A protein surface that mixes charged side chains with small nonpolar patches poses a problem of compensation: a binder must repay each polar group it strips of water, while fitting closely enough to bury the carbon nearby. The helices, loops and strand of this site on S-adenosylmethionine tRNA ribosyltransferase from Rhodospirillales presented such a mixture.

Target sequence: MTSDPAEKAILSQLAAAGAHKSICPTEAARALAGNPPGDKWRASLSPIRLAAQRLAKAGRIEILRKGKPVALEDARGVIRLRLPISE

Starting sequence of the 91-residue minibinder: PREVFEFIRESYEEVERLYRRAKALKGKDKRAAAEVAEELIRVTDRAIKRVNDLMDKYAEDDALSQLLLPYGEYLRDKKARAQVILREARS

A model of the two together, with the target as the first chain:
């Protein structure tokens, strides 16, 4: 169980999106910032990116590029986040 | 693909029209401003869902993703602004 607000924001947004759905990191950043108008949510992008790396390393989420899971060193450009698809 | 460009254009025109109307009303007619803001929230929610669906559908296309991402951010900003207008109209 995580107490980190950035990790909680990611997991909460993924839970709301549902299994097999992906989100953009900006959705979690907006939620962490309290969904403000304007661009003040952009300050939450760095904590969100770090939290996503921690969650992915722990196997709690996947970072996707072009619809496919990628390693952290390849997580560049447009990425999305998703709950792991396990069998 | 053509569906992405047509969606963004049509969605943008509708969202901008509603937003301008809500702004024009908010200092003049609180009830009407609230009604337009509620409509804008509904429209942006539907559009946001469509953006997410299109991003999943065209996930392998970086150019389309780079087009859809900022449009999704635009929608979320307009939704947030509509929520402010709604709260102020009802306070």
């Amino acid at each position: 169980m995580t107490s980190d607000p950035a990790e909680k924001a990611i997991l909460s947004q993924l839970a709301a999106a549902g299994a097999h759905k992906s989100i953009c990191p900006t959705e979690a950043a907006r939620a962490l910032a309290g969904n403000p108008p304007g661009d003040k949510w952009r300050a939450s992008l760095s904590p969100i990116r770090l939290a996503a790396q921690r969650l992915a390393k722990a196997g709690r989420i996947e970072i996707l590029r072009k619809g496919k899971p990628v390693a952290l060193e390849d997580a560049r450009g447009v990425i999305r986040l998703r709950l792991p698809i396990s069998e | 693909p053509r569906e992405v460009f047509e969606f963004i254009r049509e969605s943008y025109e509708e969202v901008e029209r509603l937003y301008r109307r809500a702004k024009a009303l908010k200092g003049k007619d609180k009830r009407a401003a609230a009604e337009v803001a509620e409509e804008l929230i509904r429209v942006t929610d539907r559009a946001i869902k469509r953006v997410n669906d299109l991003m999943d559908k065209y996930a392998e296309d970086d150019a389309l993703s780079q087009l859809l991402l900022p449009y999704g951010e635009y929608l979320r900003d307009k939704k947030a602004r509509a929520q402010v207008i709604l709260r102020e109209a009802r306070s």

All structures and binding outcomes described here are computational predictions, and none was measured experimentally. The binder met the target with its second helix, which included positions 52 to 56, and its third, which included positions 62 to 84. Each step altered the reference, meaning the best design so far, and was compared with it.

The first step combined N52R and R76Y and was expected to enhance affinity greatly. Binder Asn52 had only grazed the target, whereas arginine packed against target Glu27 and formed a salt bridge with it. Tyr76 replaced the salt bridge from Arg76 to that glutamate with a hydrogen bond, while still packing on target Glu27 and Arg30. Giving one carboxylate both a cation and a neutral donor may have been favorable, although the two contributions could not be separated. Both substitutions entered the reference.

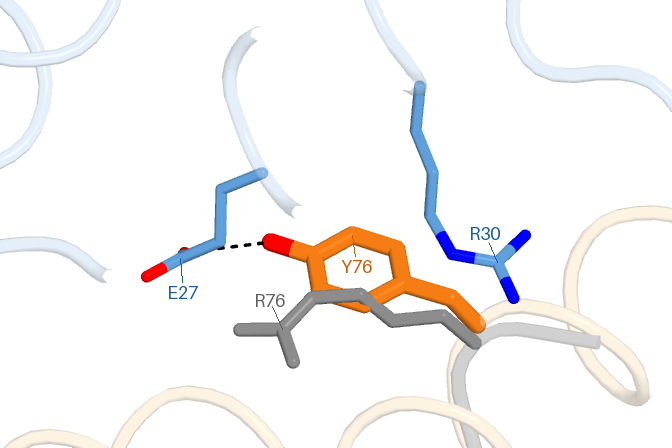
R76Y beside target Glu27 and Arg30, with the old side chain gray, the new one orange and target residues blue. Throughout, dashed lines are the polar contacts of just the one model drawn; a bond that most other predictions lack is treated as absent in the text.

R52L was expected to reduce affinity sharply, and no reliable bound structure emerged. Leucine cannot reproduce the salt bridge from Arg52 to target Glu27, which suggested that nonpolar bulk alone was insufficient here. Arginine was retained.

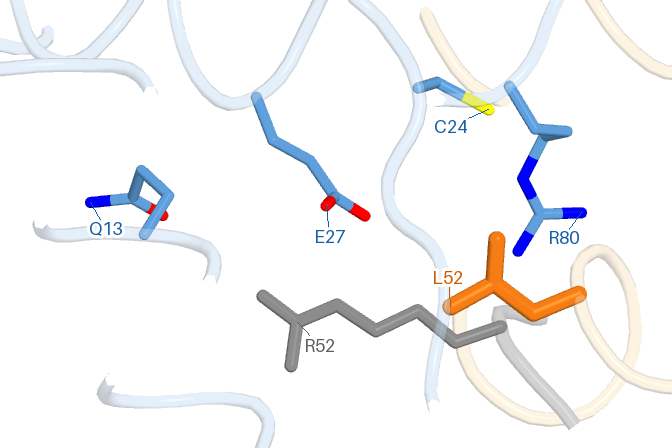
R52L with target Gln13, Cys24, Glu27 and Arg80.

With E73D, affinity was expected to rise. Binder Glu73 had packed on target Trp41 and paired with target Arg42. Aspartate gave up those contacts and formed a salt bridge with target Arg30, preserving the backbone hydrogen bond to that residue. The shorter side chain apparently placed its charge beside a more suitable partner, and Asp73 was carried forward.

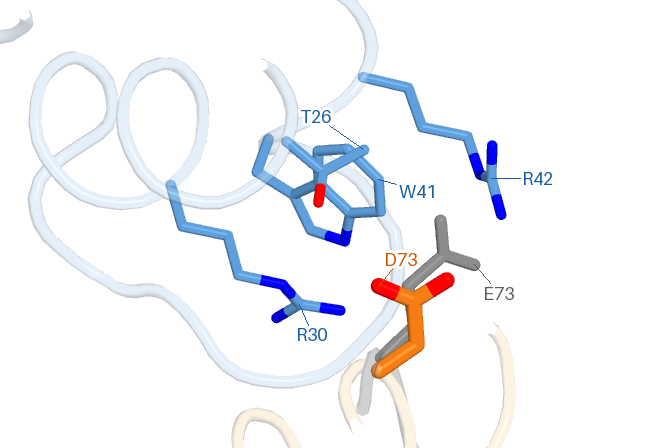
E73D with target Thr26, Arg30, Trp41 and Arg42.

Together, D56P and A80M were expected to reduce affinity greatly, and the variant was set aside without a dependable binding geometry. Binder Asp56 had hydrogen-bonded to the side chain and backbone of target Ser22 and paired with target Arg80. Proline can do neither and tends to distort helices. Methionine might also have crowded target Pro37, where binder Ala80 had rested.

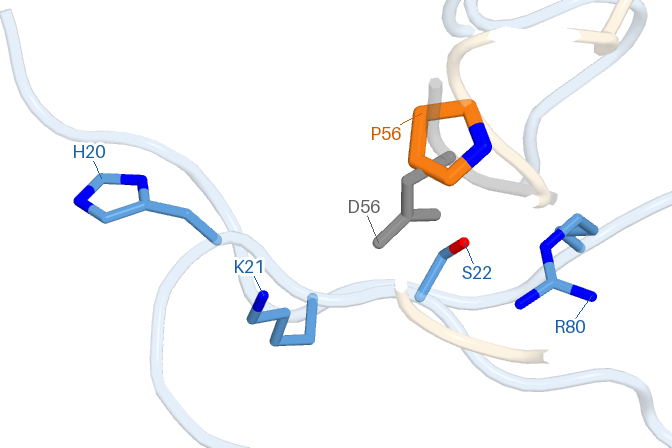
D56P, overlaid on the earlier design's pose, with target His20, Lys21, Ser22 and Arg80.

For D56N alone, a large reduction in affinity was expected, and the binder could not be placed with certainty. Asparagine resembles aspartate in size and can form hydrogen bonds, but has no charge. The result therefore pointed to a need for the carboxylate between target Ser22 and Arg80, and Asp56 stayed.

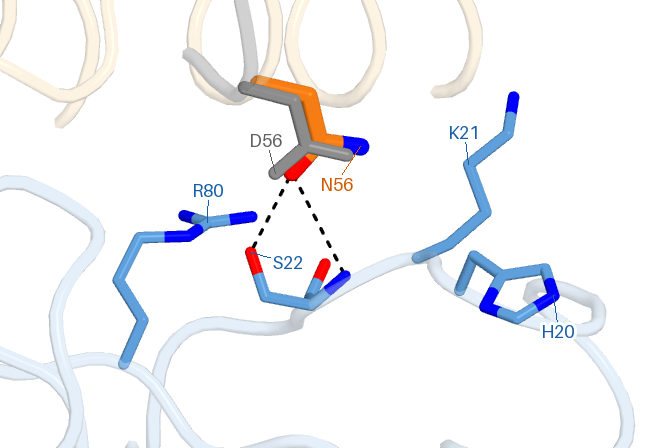
D56N with target His20, Lys21, Ser22 and Arg80.

The next step, D73E with Y76K, was expected to lower affinity substantially and gave no trustworthy complex. It reversed the favorable shortening at binder position 73 and replaced the ring lying against target Glu27 and Arg30 with a flexible cation. Either could have been responsible, and neither was kept.

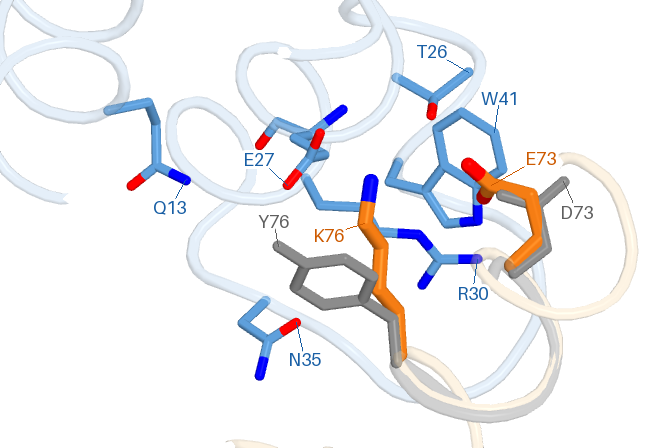
D73E and Y76K, overlaid on the earlier design's pose, with target Glu27, Arg30 and Trp41 among the neighbors.

G72L and A80G were jointly expected to enhance affinity by a wide margin. Binder Gly72 had made no lasting contact, but leucine packed on target Cys24 and Glu27. Gly80 only brushed target Asn35 and Pro37, surrendering the packing of alanine on the proline, while binder Tyr76 gained a backbone hydrogen bond to Asn35. Filling one space and clearing another may have seated the helix more closely, though neither substitution was tested alone. This design became the reference.

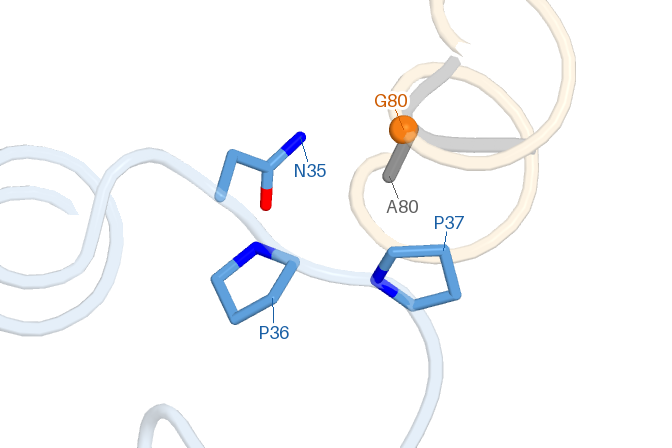
A80G with target Asn35, Pro36 and Pro37.

Pairing R52H with Y76F was expected to reduce affinity severely, and the binding mode was left uncertain. In the reference, Arg52 packed on target Ala17 and paired with target Glu27. Histidine is shorter and mostly neutral, and phenylalanine lacks the tyrosine hydroxyl, so the rejected variant probably deprived Glu27 of both polar partners.

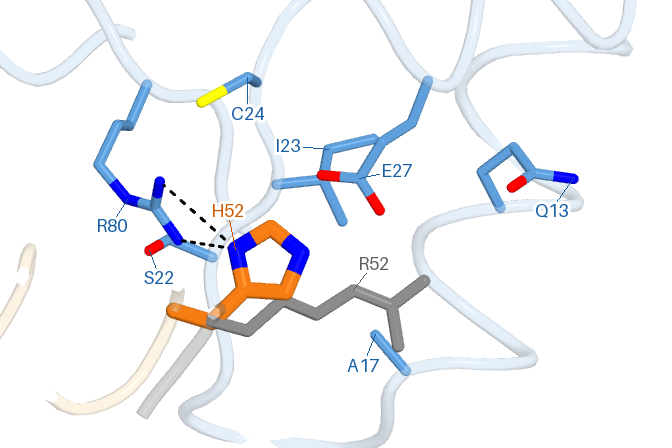
R52H with nearby target residues including Ala17, Glu27 and Arg80.

Q66G with Y76N was expected to cause a steep fall in affinity, with no credible complex to inspect. Binder Gln66 had scarcely reached target Val78, but glycine could have destabilized the helix. Asparagine offered little to replace the tyrosine ring against target Glu27 and Arg30. The reference stood.

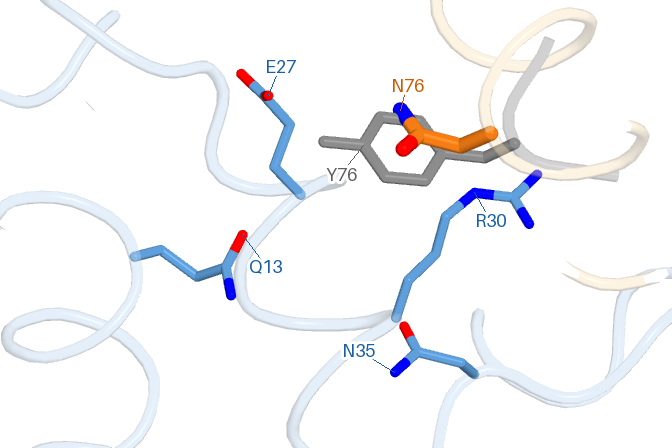
Y76N with target Gln13, Glu27, Arg30 and Asn35.

After D53E and R81S, affinity was expected to be much lower. Binder Asp53 had formed a salt bridge with target Lys21, which glutamate hardly contacted despite its identical charge. Serine lost the packing of binder Arg81 on target Pro37. Side-chain length may have mattered at either position, and both substitutions were dropped.

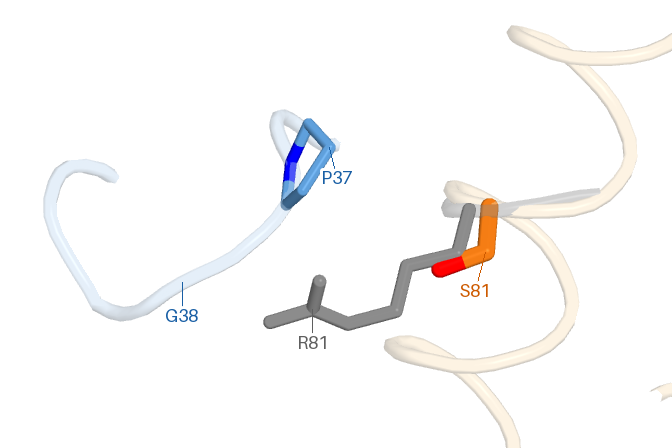
R81S with target Pro37 and Gly38.

The combination of D73E and Y76F was expected to reduce affinity greatly. Glu73 still packed on target Trp41, as Asp73 did in this reference, but turned from target Arg30 to Arg42. Phe76 packed on target Thr26, Glu27 and Arg30, yet lost the hydrogen bond to Glu27, and its backbone bond moved from Asn35 to Arg30. Binder Arg52, Asp53 and Leu72 also lost contacts, suggesting a shift across the interface. The pair was discarded.

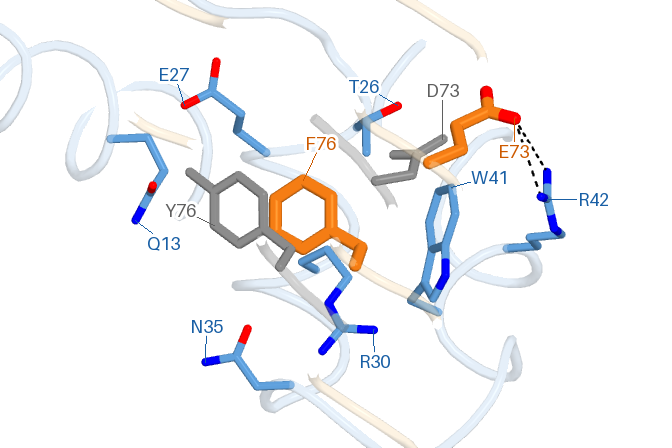
Y76F and D73E with target residues including Glu27, Arg30, Trp41 and Arg42.

A large reduction in affinity was expected from D53S with L72F. Serine forfeited the salt bridge to target Lys21, while phenylalanine packed on target Cys24 and Glu27 as leucine had. The missing charge was the more visible explanation, but a poorly fitting ring could not be excluded. Neither was adopted.

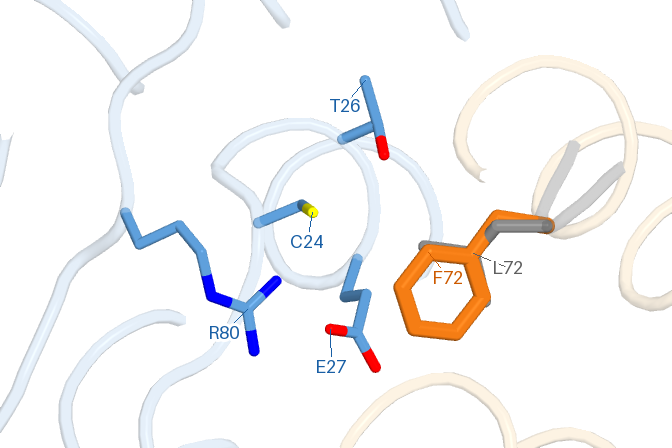
L72F with target Cys24, Thr26, Glu27 and Arg80.

R81K and V84I were together expected to reduce affinity, so the reference was unchanged. Both binder positions packed on target Pro37 before and after, and the contacts did not explain the loss.

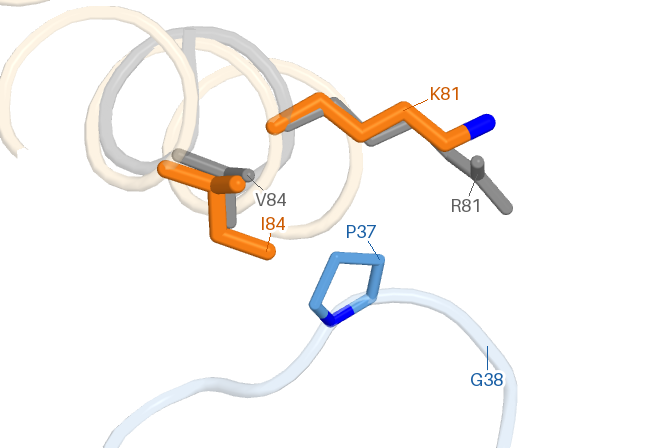
R81K and V84I with target Pro37 and Gly38.

Introducing Y76M and R81Y was expected to cost a great deal of affinity. Methionine maintained the packing on target Glu27 and Arg30 but lost the hydrogen bonds to Glu27 and Asn35. Tyr81 failed to hold the contact that arginine had made with target Pro37. Both losses could have contributed, and the variant was abandoned.

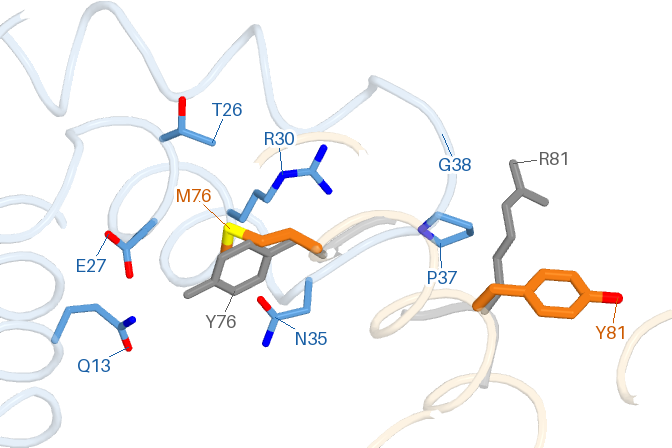
Y76M and R81Y with target residues including Glu27, Arg30, Asn35 and Pro37.

With K79L and G80Y, affinity was expected to drop markedly. Leucine lost the faint contact of binder Lys79 with target Asn35. Tyr80 packed on target Pro37, but hydrogen bonds from binder Tyr76 to target Asn35 and from binder Asp77 to the target Gly38 backbone disappeared. Binder Arg52 left target Ala17 and gained a backbone hydrogen bond to target Arg80. The bulky ring may have displaced the helix from the loop, and the pair was rejected.

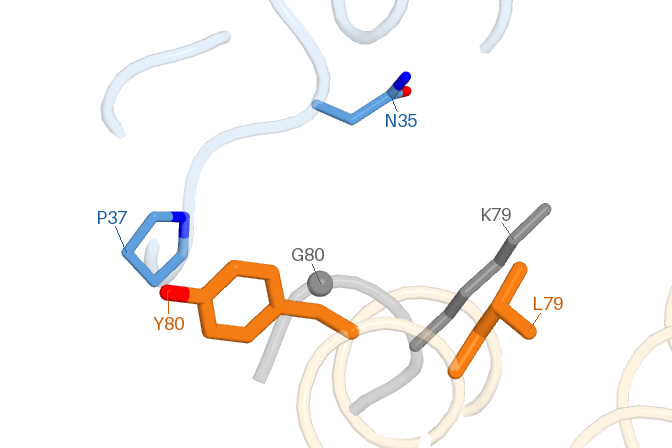
G80Y and K79L with target Asn35 and Pro37.

L72F combined with Y76R was expected to reduce affinity strongly and yielded no convincing bound arrangement. Arginine at binder position 76 had paired with target Glu27 in the starting design, but might now have competed with binder Arg52. A larger residue against target Cys24 was another possible cause. Leu72 and Tyr76 remained.

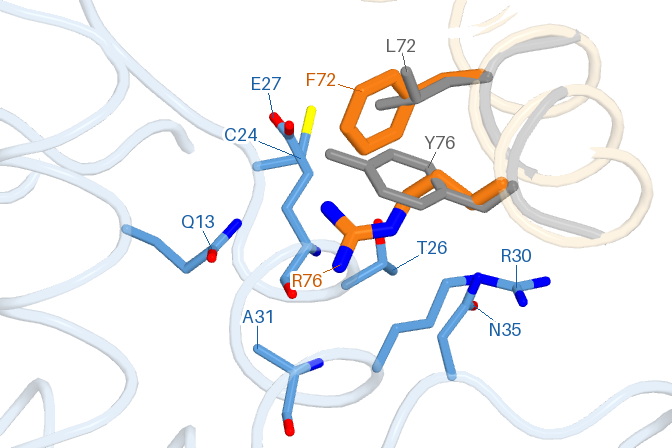
Y76R and L72F, overlaid on the earlier design's pose, with target Cys24, Glu27 and Arg30 among the neighbors.

For Y74F with Y76L, the expected reduction in affinity was large. Binder position 74 had no persistent target contact in either form. Leu76 packed on target Glu27 and Arg30 without the hydrogen bonds to Glu27 and Asn35, again suggesting that packing alone was inadequate, although an effect of Phe74 on the fold remained possible. Both tyrosines were kept.

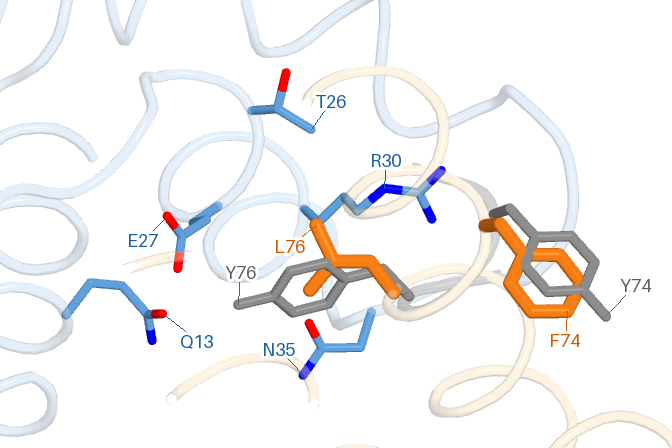
Y76L and Y74F with target residues including Glu27, Arg30 and Asn35.

D73S was expected to reduce affinity. Serine preserved the backbone hydrogen bond to target Arg30, but exchanged the salt bridge for a neutral hydrogen bond and lost the packing on target Trp41. A short polar side chain thus seemed an incomplete replacement for aspartate, which was retained.

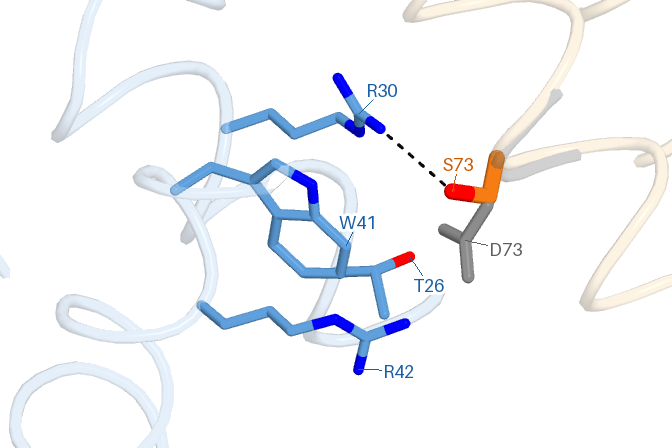
D73S with target Thr26, Arg30, Trp41 and Arg42.

The best design overall carried N52R, G72L, E73D, R76Y and A80G. Its interface was modelled with confidence, and its affinity was expected to be far higher than that of the starting binder.

Final sequence: PREVFEFIRESYEEVERLYRRAKALKGKDKRAAAEVAEELIRVTDRAIKRVRDLMDKYAEDDALSQLLLPYLDYLYDKKGRAQVILREARS

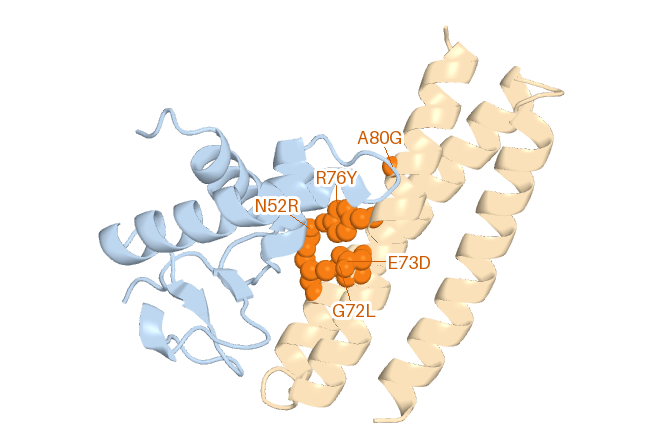
The final complex, with the target pale blue, the binder pale orange and side chains differing from the start as orange spheres.

The predictions favored precisely placed charges, with single substitutions supporting binder Arg52 opposite target Glu27, Asp56 between target Ser22 and Arg80, and Asp73 beside target Arg30. Paired substitutions suggested, less directly, Asp53 for target Lys21, Leu72 against target Cys24, and a tyrosine at binder position 76 able both to pack and to donate a hydrogen bond to Glu27. Binder Met55 and Leu69, never varied, supplied further packing around Cys24. Along the target loop, the favored arrangement had a minimal residue at binder position 80, Asp77 bonded to Gly38, and Arg81 and Val84 resting on Pro37. The predictions argued against neutralizing the salt bridges, lengthening the aspartates at binder positions 53 and 73, replacing Tyr76, or adding bulky side chains at binder positions 72 and 80.